# Reading a minibinder's interface with PqqA binding protein

Target, PqqA binding protein from Alphaproteobacteria: MSSPLPTPPVRVTEDDCPGFSRGYRLQHDRVREQWVIQAPERALLADPIAVAILQELDGQTRLGTVIDRLATRYEAPREQIATDVLALLSELTEKRILRL

Starting minibinder, 79 residues: SNPAMDRLTLRLAANAVAKAGGDKKKAEEALNSFITAFRRAPKSKQEEHLKEFKEILEKSFDKLPEEVRKKIEEFLKEQ

The predicted pose of the binder on its target:
Amino acid sequence: MSSPLPTPPVRVTEDDCPGFSRGYRLQHDRVREQWVIQAPERALLADPIAVAILQELDGQTRLGTVIDRLATRYEAPREQIATDVLALLSELTEKRILRL
Amino acid sequence: SNPAMDRLTLRLAANAVAKAGGDKKKAEEALNSFITAFRRAPKSKQEEHLKEFKEILEKSFDKLPEEVRKKIEEFLKEQ
């Protein structure tokens, strides 16, 4: 049985089921007519397309399924959408906005 | 600032324009979404985003309604 030492995970993958970390949620700001990611001490602006992505992240849906839905809905090349979504969610996970 | 979110948002909006075909209302709504997100993106990234927008629309531009094509051309001229 050969293997190098285990490498820790370095990125979000399509098999992950991301969800919002404790204290974070999407919230509609009726006064400004915009969506925000509500954090414990601040709000982060989220445009409508980002909201469409973030609303799919319930902690129980494979990210690959979310990517398939987006590529189909927008008739966009799946490989490009997958790359962009993985980069976005990696950043949000590093900021502890999302958890895997 | 979130560069990955900007790129994803702009790419999906651009594809929505390309998908609209002859549907003027759908094309205009998607284009307005693109322009709004584009203007909020960092200036240093806008040239790259514009290049990608043009690439996504390359094969579909001629299929868009005339008014939408003119609006796109005017937008590109301003950049």
């Amino acid at each position: 049985m050969s293997s190098p030492l285990p490498t820790p995970p370095v990125r979000v993958t399509e098999d992950d089921c991301p969800g919002f970390s404790r204290g974070y949620r999407l919230q509609h700001d009726r006064v400004r007519e915009q969506w925000v990611i509500q954090a414990p001490e601040r709000a982060l602006l989220a445009d409508p397309i980002a909201v469409a992505i973030l609303q799919e992240l319930d902690g129980q849906t494979r990210l690959g399924t979310v990517i398939d839905r987006l590529a189909t809905r927008y008739e966009a090349p799946r490989e490009q959408i997958a790359t962009d979504v993985l980069a976005l969610l990696s950043e949000l996970t590093e900021k502890r906005i999302l958890r895997l | 600032s979130n560069p990955a979110m900007d790129r994803l948002t702009l790419r999906l909006a651009a594809n929505a324009v390309a998908k609209a075909g002859g549907d003027k209302k759908k094309a205009e709504e998607a284009l307005n979404s693109f322009i709004t997100a584009f203007r909020r993106a960092p200036k240093s990234k806008q040239e790259e985003h514009l290049k990608e927008f043009k690439e996504i629309l390359e094969k579909s531009f001629d299929k868009l309604p005339e008014e939408v094509r003119k609006k796109i051309e005017e937008f590109l001229k301003e950049q």

The site is a mostly helical surface of the target. Its hydrophobic residues include I49, A50, I53, Y74, I81, V85 and L88, with the acidic D47, D84 and E91 nearby and a loop running from E75 to P77. The starting binder lays helix 1 across this surface, from A4 beside target L88 to K19 beside target E75.

All structures here are predictions, and every verdict on binding is computed from their interfaces, not measured. Each candidate makes one or more swaps in the parent, which is the best design so far, and is compared with it.

## Helix 1 and the N-terminal tip

The first candidate is P3→R + R7→K + N15→I, and predicted affinity stays about the same. All three swaps lie in helix 1. Position 3 only grazes target E91 with either side chain, the lysine at 7 makes less contact with target D84 than the arginine does, and I15 rests on target A76 just as N15 does. Binder A4 gains packing and a backbone hydrogen bond with target E91, while binder T9 loses target I49. These small shifts may cancel out, and the starting design remains the parent.

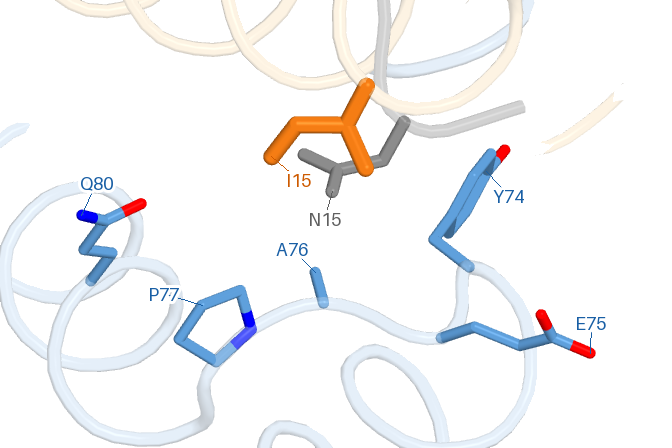
Binder N15→I near target Y74, A76, P77 and Q80, with the old side chain in gray, the new one in orange and target residues in blue. Dashes in these pictures mark polar contacts in a single prediction; a bond that most other predictions lack is treated as absent in the text.

With T9→D, predicted affinity decreases. The parent's threonine, in helix 1, sits against target D47 and I49, whereas the candidate cannot be placed on the target with confidence. A plausible reason is that aspartate brings a negative charge next to both another carboxylate and a hydrophobic side chain. T9 stays.

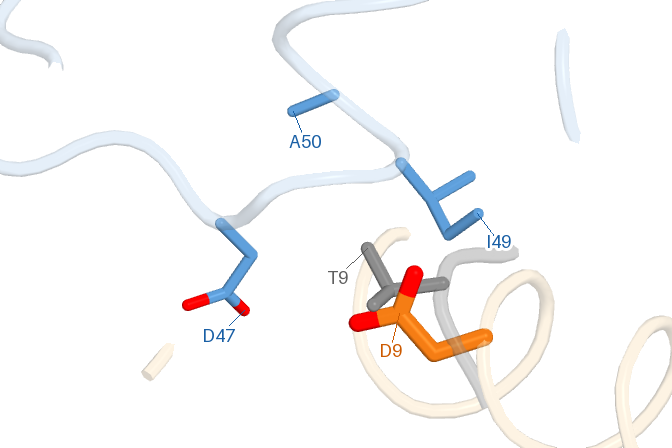
Binder T9→D beside target D47, I49 and A50.

S1→N + L8→D also decreases predicted affinity. Binder S1, in the N-terminal loop, has no consistent partner, but L8 nestles against target I53, D84 and V85. After the swaps, no reliable bound arrangement emerges. The aspartate is the likelier cause, since it would bury a charge among nonpolar groups and close to target D84, though this pair does not separate the two effects. Neither swap is kept.

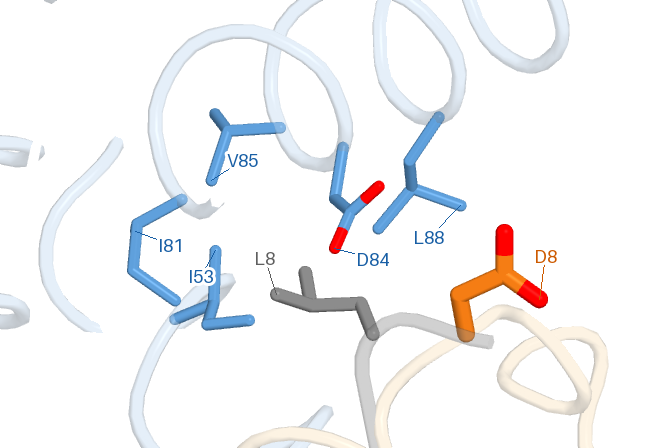
Binder L8→D, with the candidate laid onto the parent's pose, among target I53, I81, D84, V85 and L88.

S1→K leaves predicted affinity essentially unchanged. Neither serine nor lysine holds a steady contact with the target, so the added charge seems to have nothing to act on at this end of the chain. The parent is retained.

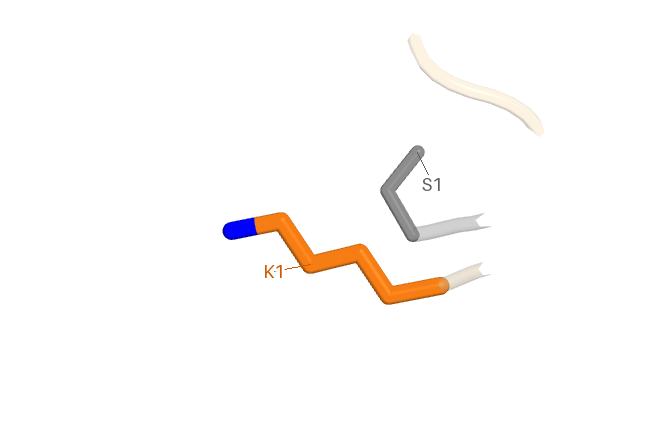
Binder S1→K, with no target residue close enough to be drawn.

## Contacts around target Y74 and L88

For M5→L + N15→Y, predicted affinity increases greatly. Near the start of helix 1, L5 takes over methionine's contacts with target A50 and L88. Farther along, where N15 meets only target A76, Y15 covers both A76 and P77 and hydrogen-bonds to target Q80. Binder L8 also picks up target I81.

An aromatic ring offers a broad, flat face to alanine and proline, which may explain the gain and why the earlier candidate carrying I15 shows none. Leucine, being less flexible than methionine, could help as well, so the credit belongs to the pair. This candidate becomes the parent.

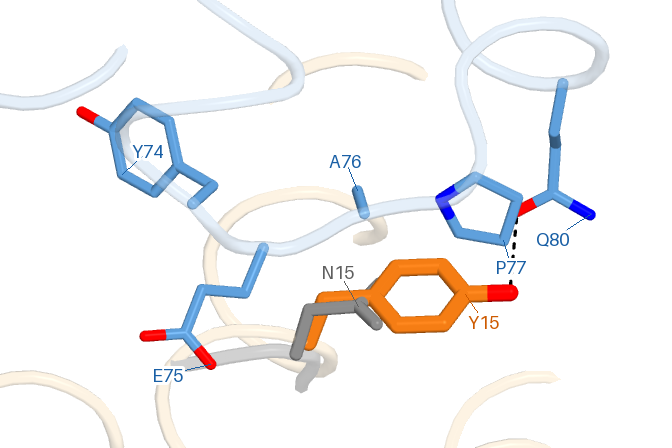
Binder N15→Y beside target Y74, E75, A76, P77 and Q80.

A16→M, at the next helix position, decreases predicted affinity. Alanine and methionine both lie against target Y74, so the longer side chain finds no additional partner. Elsewhere, binder N2 gains a hydrogen bond to target E91. The contacts do not explain the decrease, although crowding near the tyrosine is possible. A16 stays.

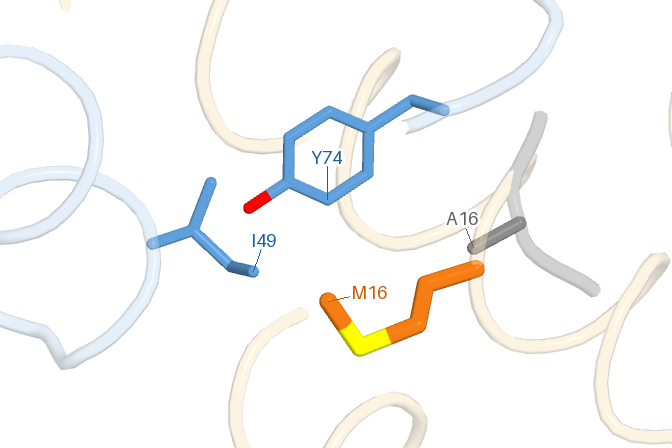
Binder A16→M near target I49 and Y74.

Predicted affinity increases with N2→S. In the binder's N-terminal loop, asparagine only brushes target L88, E91, L92 and K95, while serine forms a hydrogen bond to E91. A short hydroxyl side chain is a good donor to a carboxylate, and a defined bond is probably worth more here than glancing contacts. S2 joins L5 and Y15 in the parent.

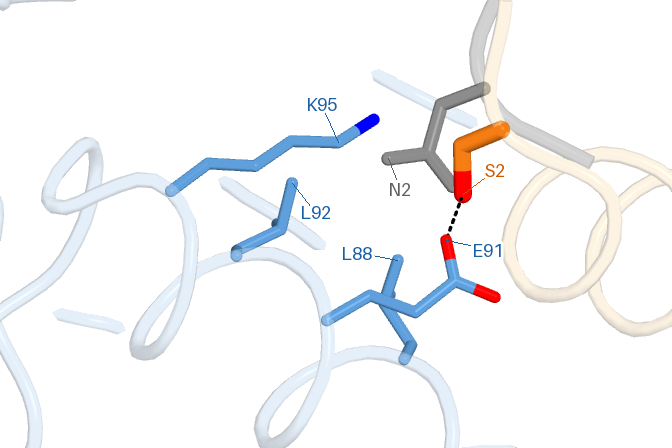
Binder N2→S near target L88, E91, L92 and K95.

## The hydrophobic patch and its charged rim

P3→I + T9→M + L12→M brings a large decrease in predicted affinity. In the parent, P3 hardly reaches target E91, T9 leans on target I49, and L12 fits among target I49, I53, Y74 and I81. The candidate has no dependable docked position, so its contacts cannot be read. All the new side chains are nonpolar, which suggests that this face of helix 1 needs a matching shape as well as hydrophobicity. No single swap can be blamed, and all are dropped.

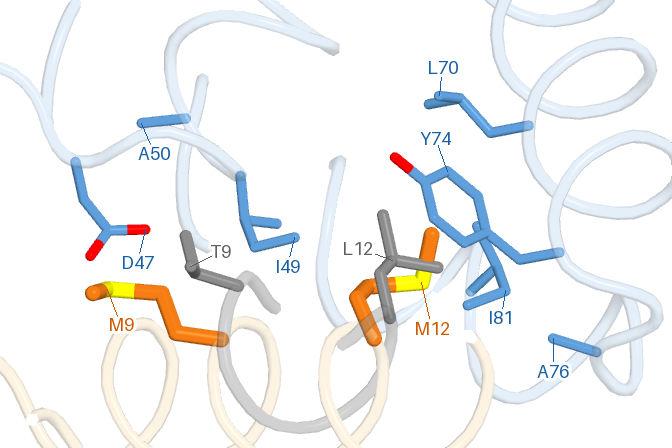
Binder L12→M + T9→M among target D47, I49, A50, L70, Y74 and I81.

With S2→D + T9→G, predicted affinity decreases sharply. Binder D2 trades serine's hydrogen bond to target E91 for packing and a salt bridge with target K95. G9 merely skims target D47, I49, A50 and I53. Binder A13 gains contact with target I49, but binder A4 and L8 lose target A87 and I81, respectively.

Glycine removes a side chain and tends to destabilize helices, and aspartate may be repelled by target E91, so either swap could be responsible. A new salt bridge is no guarantee of a better design, and the parent stands.

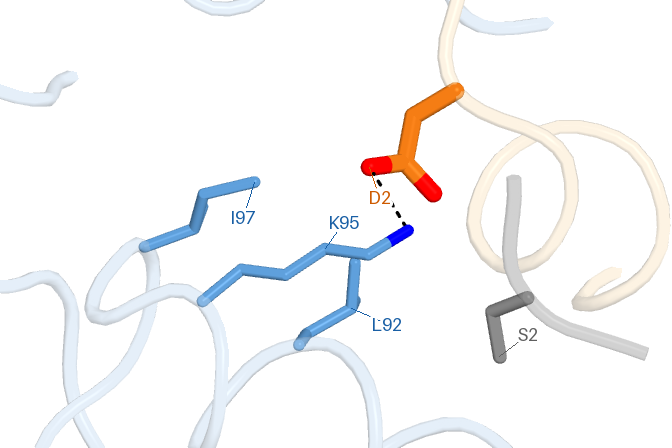
Binder S2→D, with the parent laid onto the new pose, near target L92, K95 and I97.

The candidate S2→K + L8→K + L12→R shows a steep decrease in predicted affinity. It replaces the serine that bonds to target E91 and both leucines that together cover target I49, I53, Y74, I81 and V85. No trustworthy pose results. Acidic target residues are close by, but they probably cannot repay the cost of stripping water from charged groups in this hydrophobic patch. The swaps are set aside.

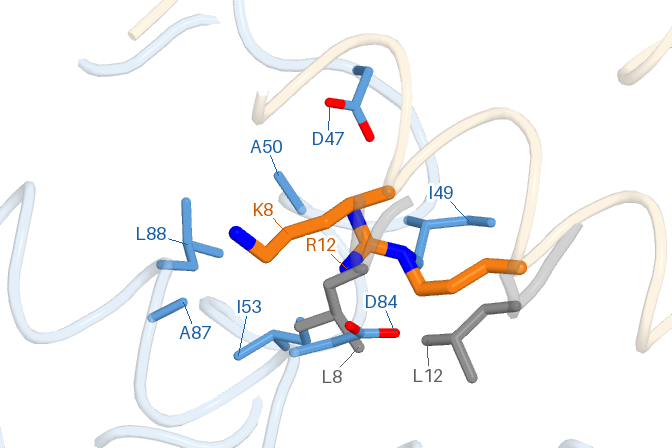
Binder L12→R + L8→K among target D47, I49, I53, D84 and L88.

R11→A makes little difference to predicted affinity. The arginine, on helix 1, lies along target Q80 and forms a salt bridge with target D84, while alanine scarcely reaches either. Binder A4 also loses target A87, and binder Y15 loses a contact it makes with target Y74 in the parent. Salt bridges at an interface's edge compete with water and often add little, which may be the case here. The parent keeps R11.

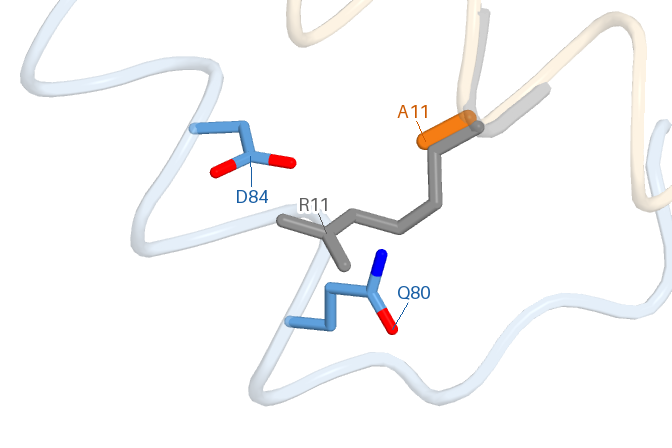
Binder R11→A beside target Q80 and D84.

## The target's loops and their neighbours

With Y15→F + A37→V + K51→E, predicted affinity increases. Binder F15 keeps the ring's contacts with target Y74, A76 and P77 but gives up the hydrogen bond to target Q80, so that bond appears dispensable. In binder helix 2, V37 reaches target D47, where alanine has no steady contact. Target D47 also gains a hydrogen bond from binder S33 and loses a salt bridge with binder R40. Binder position 51, in helix 3, has no stable contact before or after. The contributions cannot be separated, and all three swaps pass into the new parent.

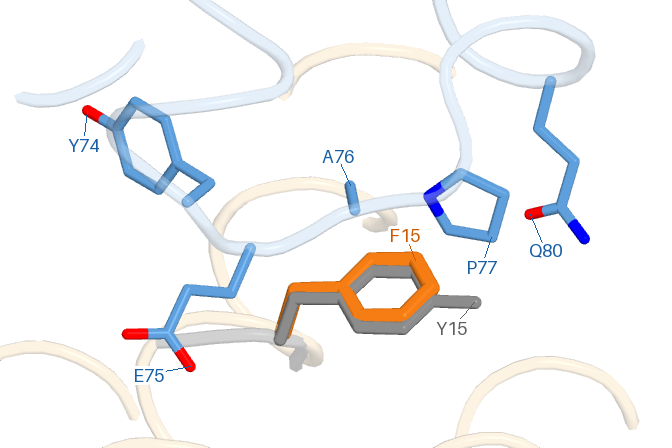
Binder Y15→F beside target Y74, E75, A76, P77 and Q80.

Predicted affinity holds roughly level after R7→M. Arginine rests against target D84, whereas methionine only grazes it. Binder L5 gains target I53 and binder R11 gains target I81, while binder K19 loses its hydrogen bond to the backbone of target R73. Together with the earlier candidate carrying K7, this suggests a tolerant position. The swap is not carried forward.

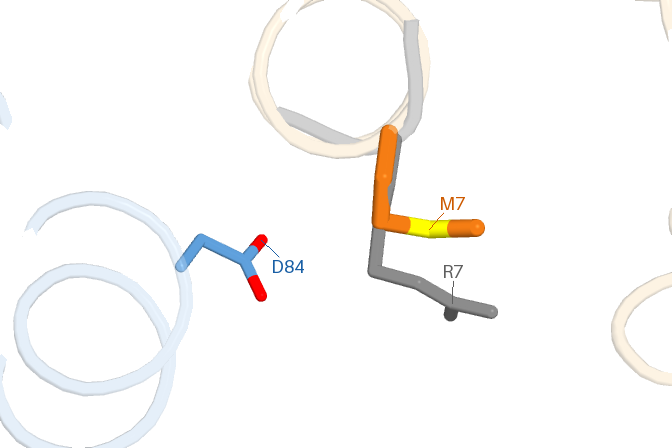
Binder R7→M next to target D84.

K19→I decreases predicted affinity by a wide margin. The lysine, far along helix 1, hydrogen-bonds to the backbone of target R73 and lies against target Y74 and E75. With isoleucine, the binder's placement becomes uncertain. A shorter, branched side chain can supply neither that bond nor the same reach. Since the R7→M candidate loses the bond at no evident cost, lysine's length and its charge near target E75 may matter too. K19 stays.

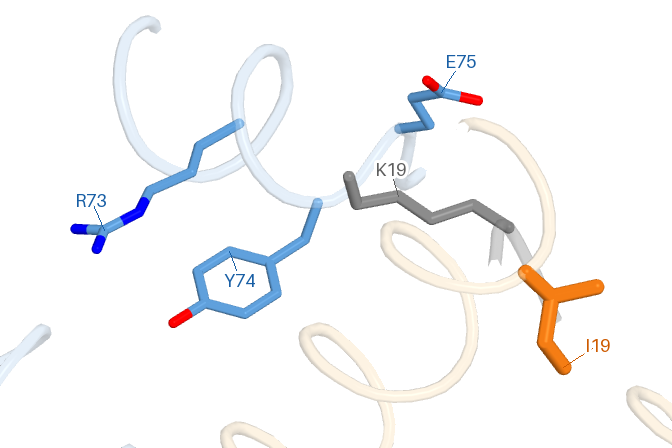
Binder K19→I, with the candidate laid onto the parent's pose, beside target R73, Y74 and E75.

## The surface around target I49

For A13→M, there is a large decrease in predicted affinity. Alanine, in helix 1, just brushes target I49, while methionine presses on both I49 and Y74. Binder L5 and L8 gain target D47 and I49, respectively. Near the N-terminus, however, binder S1 loses its backbone hydrogen bond to target K95, and binder A4 loses its packing and backbone hydrogen bond with target E91. The added bulk may shift the helix, gaining local contact at the expense of more distant ones. A13 is retained.

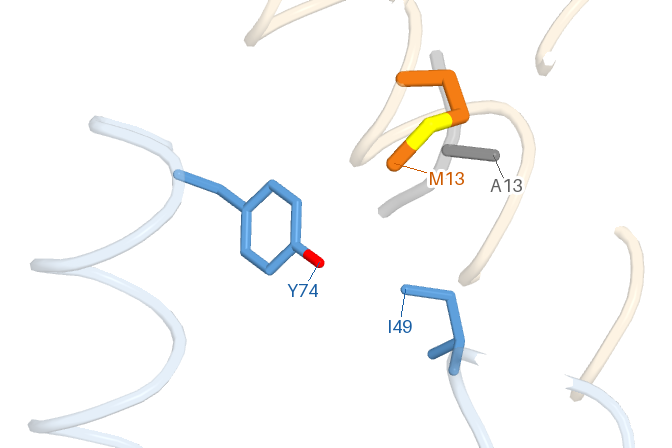
Binder A13→M beside target I49 and Y74.

T9→I decreases predicted affinity. Threonine contacts target I49, and isoleucine extends this to target D47 and A50. Yet binder A4 again loses both interactions with target E91, and binder R11 no longer packs against target D84. Isoleucine may be a little too large, or too nonpolar beside target D47. The parent keeps T9.

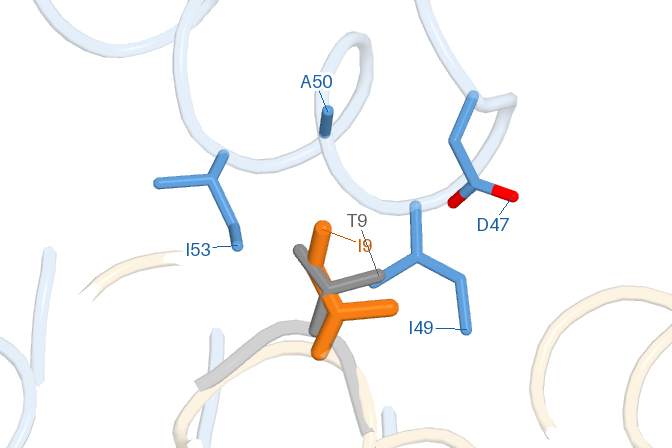
Binder T9→I among target D47, I49, A50 and I53.

## The interface as a whole

The best design is the start with N2→S + M5→L + N15→F + A37→V + K51→E. Its predicted affinity is far higher than the starting design's, and its interface is modelled with confidence.

Its sequence: SSPALDRLTLRLAAFAVAKAGGDKKKAEEALNSFITVFRRAPKSKQEEHLEEFKEILEKSFDKLPEEVRKKIEEFLKEQ

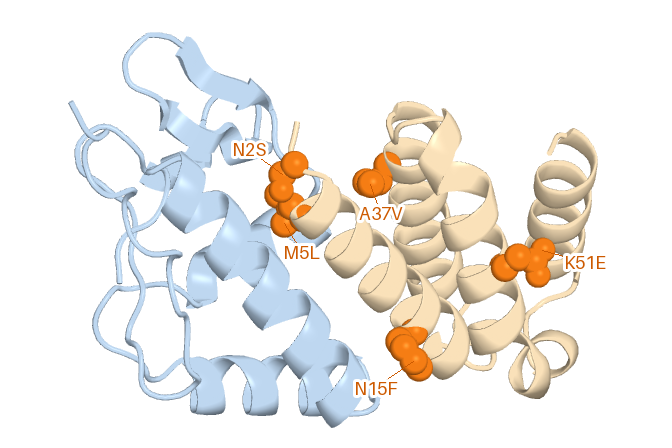
The whole final complex, with the target in pale blue, the binder in pale orange and side chains that differ from the start as orange spheres.

The predictions favor a helix that sets leucines at binder positions 8 and 12 into the hydrophobic patch around target I53 and I81. They also favor an aromatic ring at 15 against target Y74, A76 and P77, together with leucine at 5 against target A50 and L88. Polar residues are preferred at the two ends, with serine at 2 bonding to target E91 and lysine at 19 reaching target R73 to E75. Binder S33 and V37 add contacts with target D47, though their separate worth is unknown.

Binder positions 1, 7 and 11 tolerate the single swaps tried. The predictions prefer threonine at 9 and alanine at 13 and 16, and they disfavor extra bulk at these three positions, aspartate at 9, isoleucine at 19, and candidates that put a charge at 8 or 12.